The target is an antibiotic biosynthesis monooxygenase from Treponema sp., or possibly one domain of it, and the binder is a nanobody of 119 residues.

The target's sequence: MYVQVKYTLKSGCRDDFYQRFRDNNIREMSSTEPGNIEFEIYMPHDRGNEICIFEKWETLEDQEKHTQTLHYAILCELKAKYAKKVEEKKYWLTDFEDAETEDFSLR

The starting nanobody: QVQLVESGGGLVQAGGSLRLSCTASGRTFGISYMAWFRQAPGKEREFLATVDWDDGSTYYMDSVKGRFTISRDKGKNTVYLQMDSLKPEDTAVYYCTALVTYPSVAEYWGQGTQVTVSS

Co-folded model of the target and the binder:
């Protein structure tokens, strides 16, 4: 299960949001939860008021349990403090079976 | 290391009020957030409210917004939950929790206090 969360922040607030996000260890605490596969934060280089969080969870239940954690509650407070808009999309994704990996390290 | 001790739980009639307290002791200078959760018998733990320890900013779940108020007293290392207009559905064990960010990040939980709301 994939979750994509796009934050449109108040002007000039991205660095403050990220500093608090990092200082409260939200990524690390989230990535160690049972059933978390990925929890990554991205800051687009040329859109200075945007943040995107990508999440991958083994099950819907694991993601629902994530919403009952202290670090999730802290993230919700940060959203209320700094965000103008938060857009969430959820996906069921399947890997392509014939996708290939090119490995140049074997040369 | 931080210890959290809740108090103020008990039996109350529907429509009544209670004030819960939670006092932190030990290495408390690194506290970043405190929060209240609850767990009713046979249900999953539920987040209720949190307070930013530095600036006092709050966030509430919709289910308790307008009925419950979280507050803190930094001088006493104490967080409060004022619960008004209590309903039988509010019957649960209420837990205090704290995020500490110094010297390393850790989440601490109290042992809980029982709140019982009779009809």

Each chain is numbered sequentially, with no antibody numbering scheme. Every structure and binding outcome here is computed, and nothing has been measured.

The site is mostly helical. One stretch of the target supplies R20, D23, N24, N25 and M29. Another runs from E64 to A80 and mixes the greasy L70, A73 and I74 with the polar Q68, H71 and E77. The nanobody meets this surface with all three CDR loops and part of its framework. Each variant is compared with the parent, the best design so far, and the residue being replaced is always the binder's.

We begin in CDR1 with Y33L. The tyrosine rests against the target's N24 and I74 and hydrogen bonds to its E77. Against the parent, the Y33L variant loses on predicted affinity. Leucine keeps only I74, and elsewhere the binder gives up its S32 hydrogen bond to N24, its D55 salt bridge with R20 and its L99 contact with L70. A purely greasy side chain probably cannot serve such a polar neighborhood.

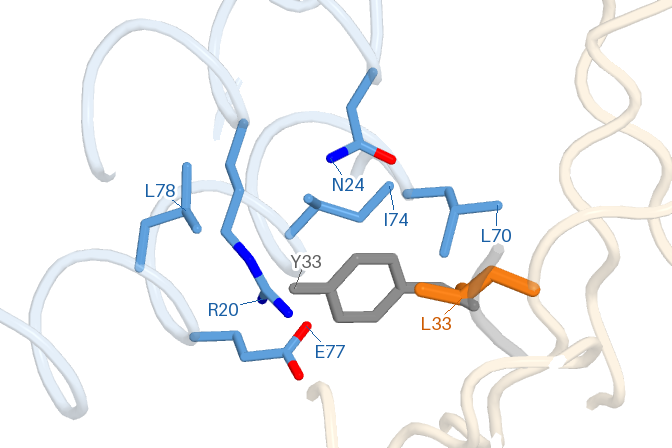
Y33L near the target's N24, I74 and E77, with the old side chain gray, the new one orange and target residues blue. In every panel, a dashed line is a polar contact in that particular model; a bond that most other predictions lack is treated as absent in the text.

Y33W puts a larger ring in place of that same tyrosine, between the target's N24, I74 and E77. The variant shows poorer predicted binding. Tryptophan touches all three and hydrogen bonds to N24, but no longer to E77, which pairs with the binder's S57 instead. The D55 salt bridge with R20 also goes. Extra surface apparently does not replace a direct bond from position 33 to E77.

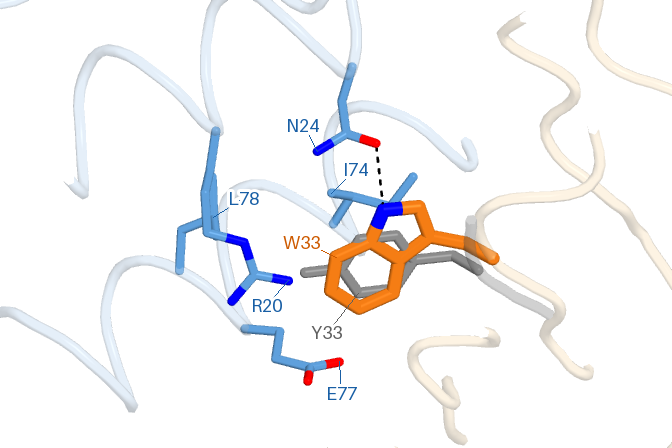
Y33W with the target's R20, N24, I74, E77 and L78.

Over in CDR3, V105I enlarges a valine that leans on the target's N25. This is expected to leave the complex essentially unchanged. Isoleucine also reaches M29, and the binder's F47 gains a backbone hydrogen bond to Q68, while the D55 salt bridge with R20 drops out. These changes may simply cancel.

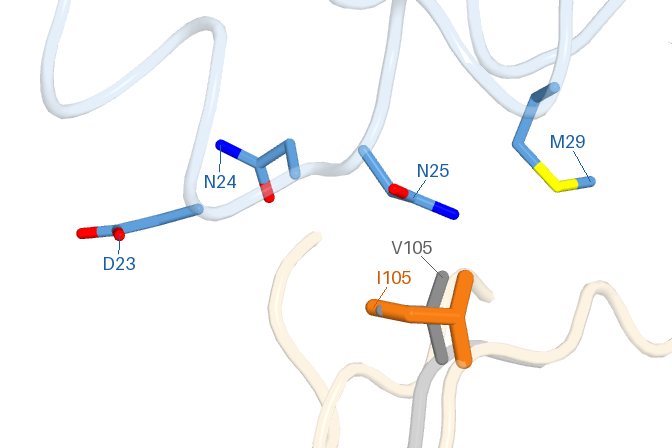
V105I beside the target's N24, N25 and M29.

A35L replaces a CDR1 alanine that only grazes the target's L70. What it does to predicted binding is leave it about as is. Leucine makes real contact with L70, but the binder's T97 loses its own, E107 loses its hydrogen bond to H71, and D55 again parts from R20. It looks like a trade of contacts with no net gain.

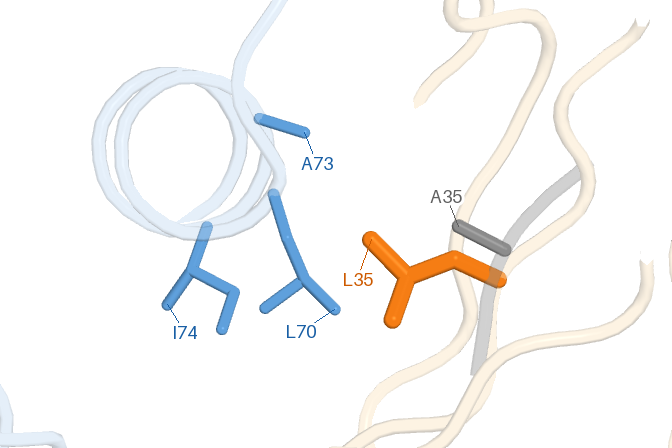
A35L facing the target's L70, A73 and I74.

T101D brings a negative charge to CDR3, where the threonine sits against the target's N24. In this binder, the substitution does not appreciably alter modelled binding. Aspartate merely brushes D23 and N25. The framework gains contacts with Q68, while the links from S32 to N24, D55 to R20 and L99 to L70 disappear. The threonine's own contact seems dispensable.

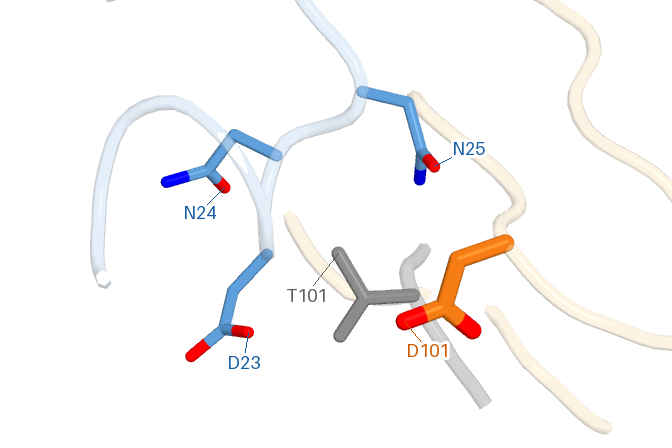
T101D near the target's D23, N24 and N25.

In CDR2, S57I replaces a serine at the very fringe of the target's E77 and K81. The prediction is a probable impairment. Isoleucine settles against K81, and no other contact changes. The contacts do not explain the loss, though a greasy, branched side chain may be ill suited to a spot between charged residues.

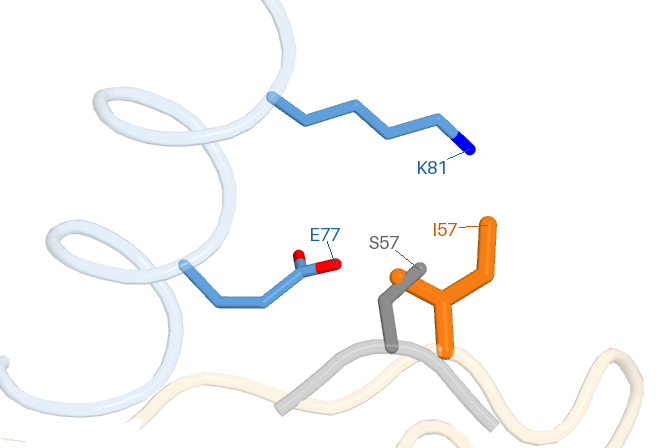
S57I beside the target's E77 and K81.

T101Y tries an aromatic ring in place of the threonine on the target's N24. Against the parent, this variant roughly ties on computed affinity. Tyrosine only skims D23, and the binder's F47 picks up a backbone hydrogen bond to Q68. Two very different replacements have now let go of N24 at no evident cost, suggesting that position 101 contributes little.

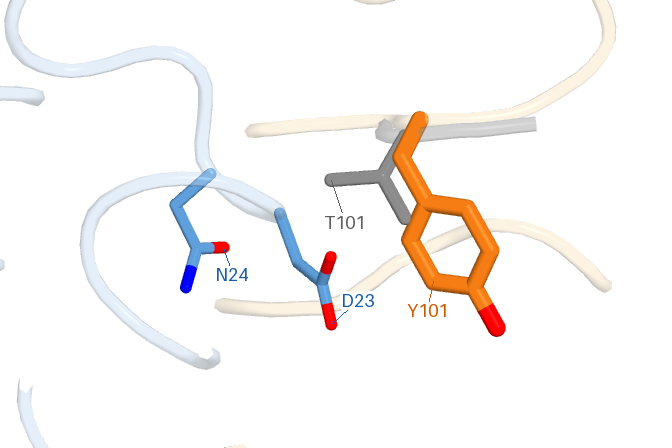
T101Y with the target's D23 and N24.

Y59Q replaces a CDR2 tyrosine that lies across the target's C76, E77 and A80. The variant shows poorer binding in the model. Glutamine holds on to E77 alone, and new contacts from the binder's E44 to Q68 and S57 to E77 do not make up the difference. A broad ring probably covers this face of the helix in a way a slender amide cannot.

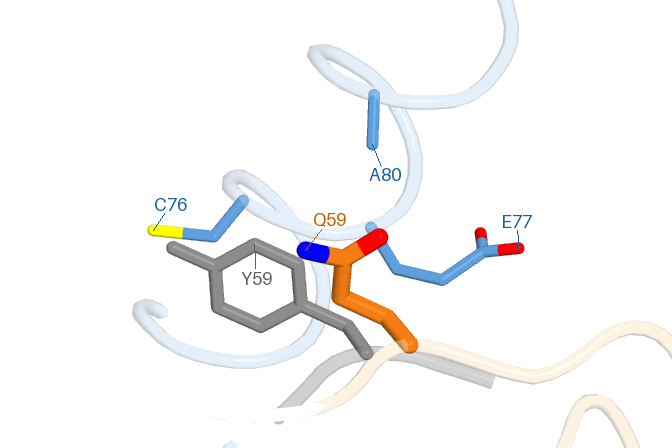
Y59Q against the target's C76, E77 and A80.

Y33M offers a flexible chain in place of the tyrosine that touches the target's N24 and I74 and bonds to E77. It is expected to weaken the complex. Like leucine, methionine keeps only I74. This time the other contacts hold, which points more directly to the lost partners, N24 and E77, as the cause.

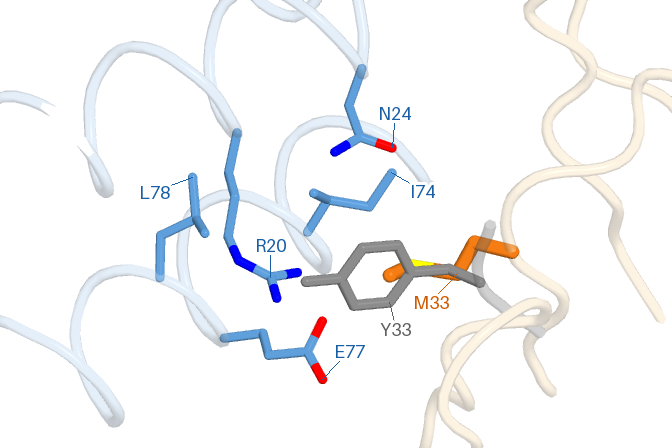
Y33M among the target's N24, I74 and E77.

L99S puts a small polar residue in CDR3, where leucine nestles among the target's N24, L70 and I74. What it does to predicted binding is weaken it severely. The variant cannot be placed reliably on the target, so there are no new contacts to read. The likely reason is that leucine fills a hydrophobic center that serine leaves empty.

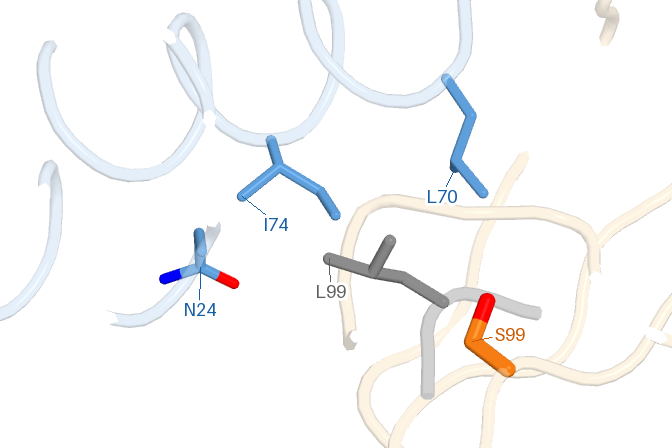
L99S with the target's N24, L70 and I74.

E107R reverses a charge in CDR3. The glutamate lies along the target's M29 and L70 and hydrogen bonds to H71. In this binder, E107R sharply reduces predicted binding. Again the model finds no trustworthy arrangement for the complex. Arginine is longer and donates hydrogen bonds where glutamate accepts them, so it plausibly cannot take over the link to H71.

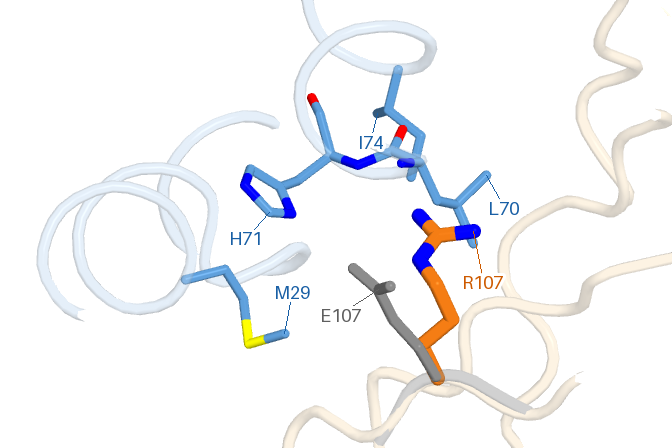
E107R, laid onto the parent's pose, near the target's M29, L70, H71 and I74.

Y33H brings a smaller, nitrogen-bearing ring to the place where tyrosine meets the target's N24 and I74 and bonds to E77. The computed verdict is a probable improvement. Histidine hydrogen bonds to both N24 and E77 while staying against I74. The binder's E44 also comes to rest on Q68, near the like-charged E64. Of the residues tried at position 33, only histidine bonds to both polar partners, which probably explains its advantage. Y33H is carried forward, and this variant becomes the parent.

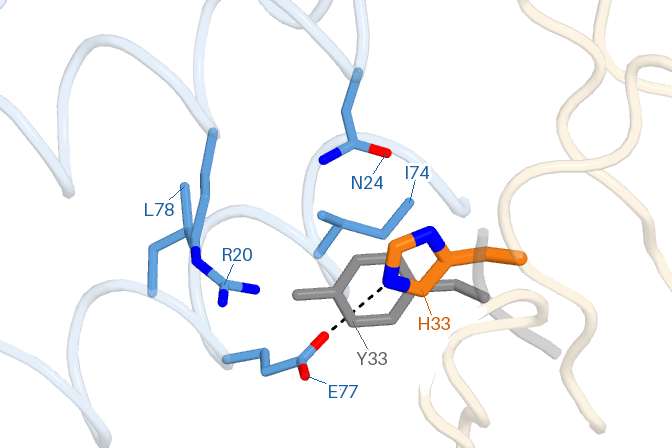
Y33H between the target's N24, I74 and E77.

On this new parent, Y59Q again replaces the tyrosine spanning the target's C76, E77 and A80. The variant loses heavily on predicted affinity. Glutamine once more keeps only E77, now with no new contacts elsewhere. Seeing a loss in both backgrounds strengthens the inference that covering C76 and A80 matters.

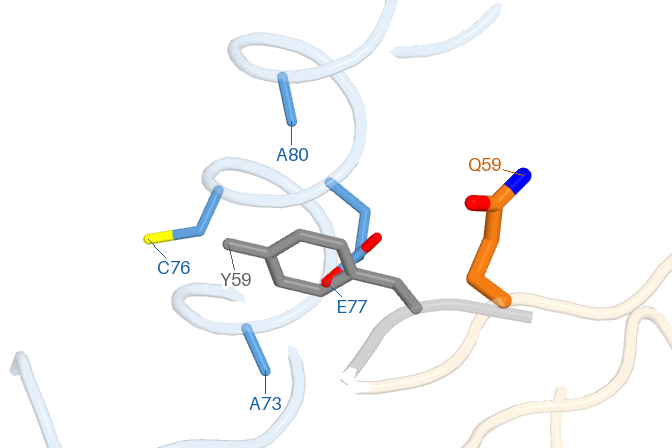
Y59Q in the H33 background, with the target's A73, C76, E77 and A80.

V105A trims a valine that, in the current parent, touches the target's N25, E28 and M29. The variant shows better predicted binding. Alanine keeps N25 and M29 and withdraws from E28. The binder's E107 gains a hydrogen bond to the backbone of L70, while E44 loses one to Q68. Isoleucine made no difference here in the earlier parent, so bulk seems to earn nothing, and a smaller residue may let E107 seat more closely. V105A joins Y33H in the parent.

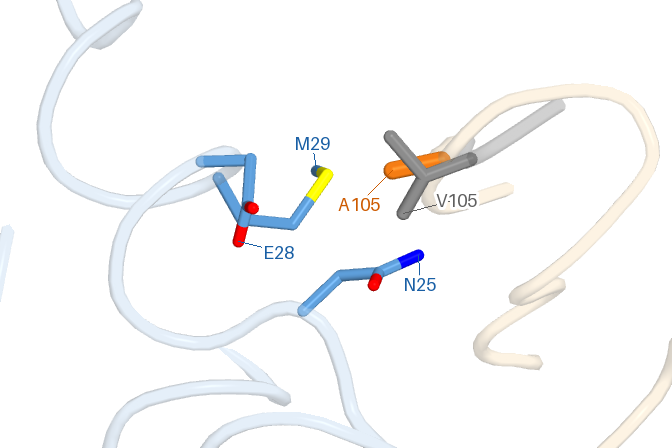
V105A beside the target's N25, E28 and M29.

S57E places an acid where the serine just brushes the target's E77. It is expected to leave the complex much as it was. Glutamate forms a salt bridge with K81 but also sits close to E77, so attraction and repulsion may offset each other. Elsewhere, the binder's A35 gains contact with L70, and E107 loosens its fit against M29 and H71.

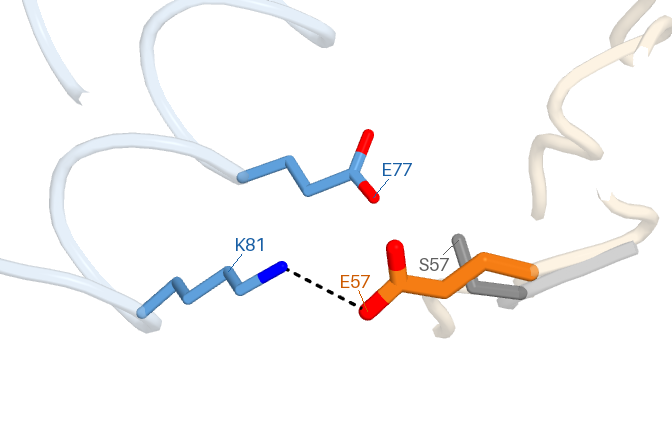
S57E with the target's E77 and K81.

E107M swaps the charge for a greasy chain of similar length. By now the glutamate touches the target's M29, L70 and H71, and hydrogen bonds to the H71 side chain and to the backbone of both L70 and H71. What E107M does to modelled binding is weaken it. Methionine retains only L70, and the pose shifts, with the binder's F47 replacing F37 against Q68 and T69. Together with the arginine result, this suggests that the carboxylate's hydrogen bonds help fix the binder in place.

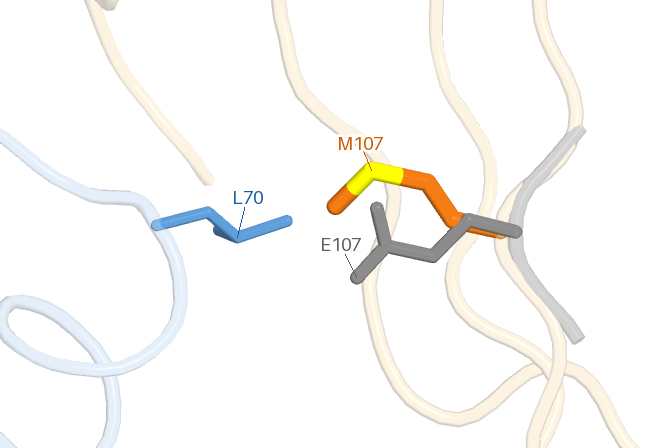
E107M by the target's L70, with the parent laid onto the variant's pose.

A35F sets a large ring where alanine scarcely reaches the target's L70. In this binder, it reduces predicted binding. Phenylalanine contacts L70, A73 and I74, and the binder's W109 reaches L70 too. But L99 loses L70, and F37 loses Q68 and T69. Leucine was tolerated here earlier, so the ring probably exceeds the available room and displaces useful neighbors.

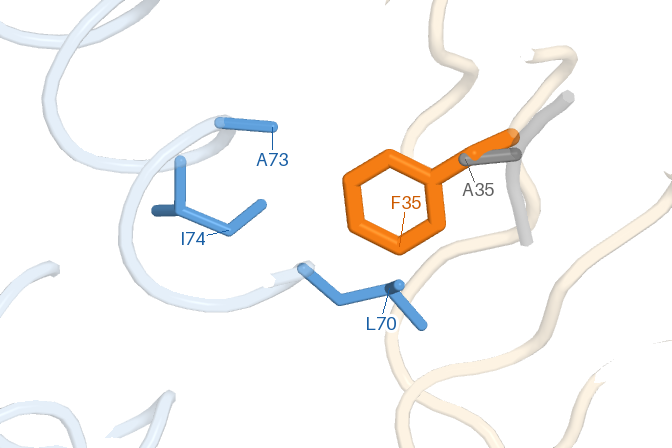
A35F facing the target's L70, A73 and I74.

S57R brings a positive charge to the serine's place at the edge of the target's E77. The prediction is a probable wash. Arginine forms a salt bridge with E77 but approaches the positive R20 and K81, while the binder's R45 gains a hydrogen bond to the backbone of Q68. As with glutamate, the mixed charges on this patch seem to take back whatever a salt bridge gives.

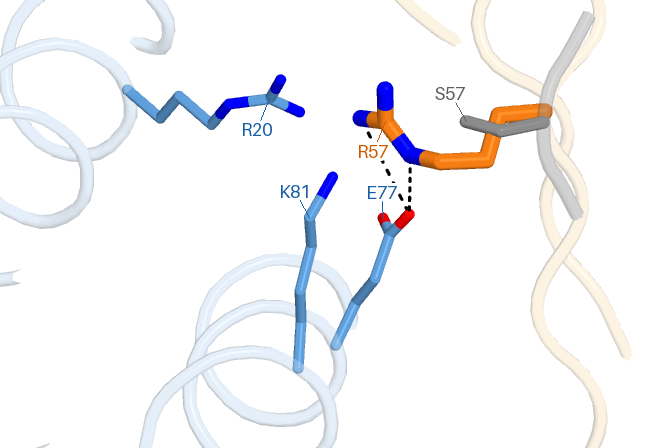
S57R among the target's R20, E77 and K81.

Y59V puts a short hydrophobic residue in place of the tyrosine covering the target's C76, E77 and A80. Against the parent, it loses by a wide margin on computed affinity. Valine reaches only E77, and a new hydrogen bond from the binder's E44 to Q68 does not rescue it. Polar glutamine and greasy valine abandon the same residues, so the ring's breadth is probably what counts.

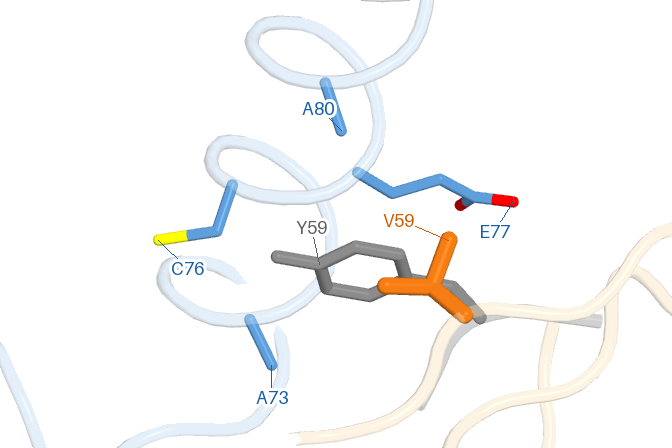
Y59V with the target's A73, C76, E77 and A80.

The best design overall carries Y33H+V105A. It is predicted to bind far better than the starting nanobody, and its interface is modelled with confidence.

Its sequence: QVQLVESGGGLVQAGGSLRLSCTASGRTFGISHMAWFRQAPGKEREFLATVDWDDGSTYYMDSVKGRFTISRDKGKNTVYLQMDSLKPEDTAVYYCTALVTYPSAAEYWGQGTQVTVSS

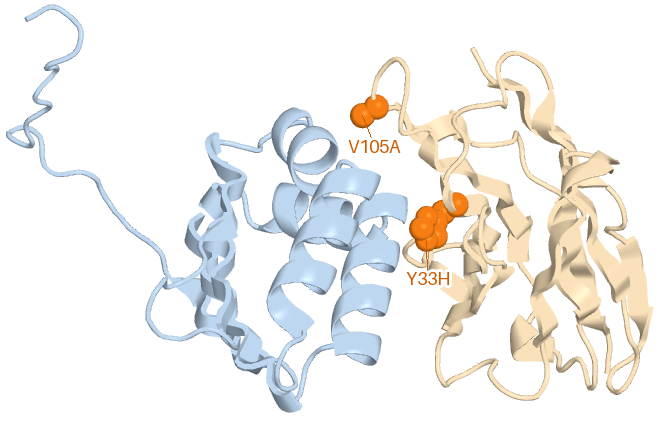
The final complex, target pale blue and binder pale orange, with the side chains of Y33H+V105A as orange spheres.

So what does this target want from a binder? The predictions favor a hydrophobic center held by well-placed hydrogen bonds. The binder's L99 covers the target's L70 and I74, with framework F37 and F47, never varied here, nearby on L70 and A73. Position 33 favors a compact polar ring, histidine, that bonds to both N24 and E77. Position 107 favors glutamate, accepting hydrogen bonds from H71 and the adjoining backbone. Position 59 favors a broad ring like tyrosine across C76, E77 and A80, and position 105 does best with a small alanine.

The predictions argue against greasy or oversized replacements at 33, a small polar residue at 99, losing the acid at 107, shrinking 59, a large ring at 35 and isoleucine at 57. Position 101 tolerates change, and neither charge at 57 brings a predicted gain. An added contact seems to be worth having only when it leaves the central ones undisturbed.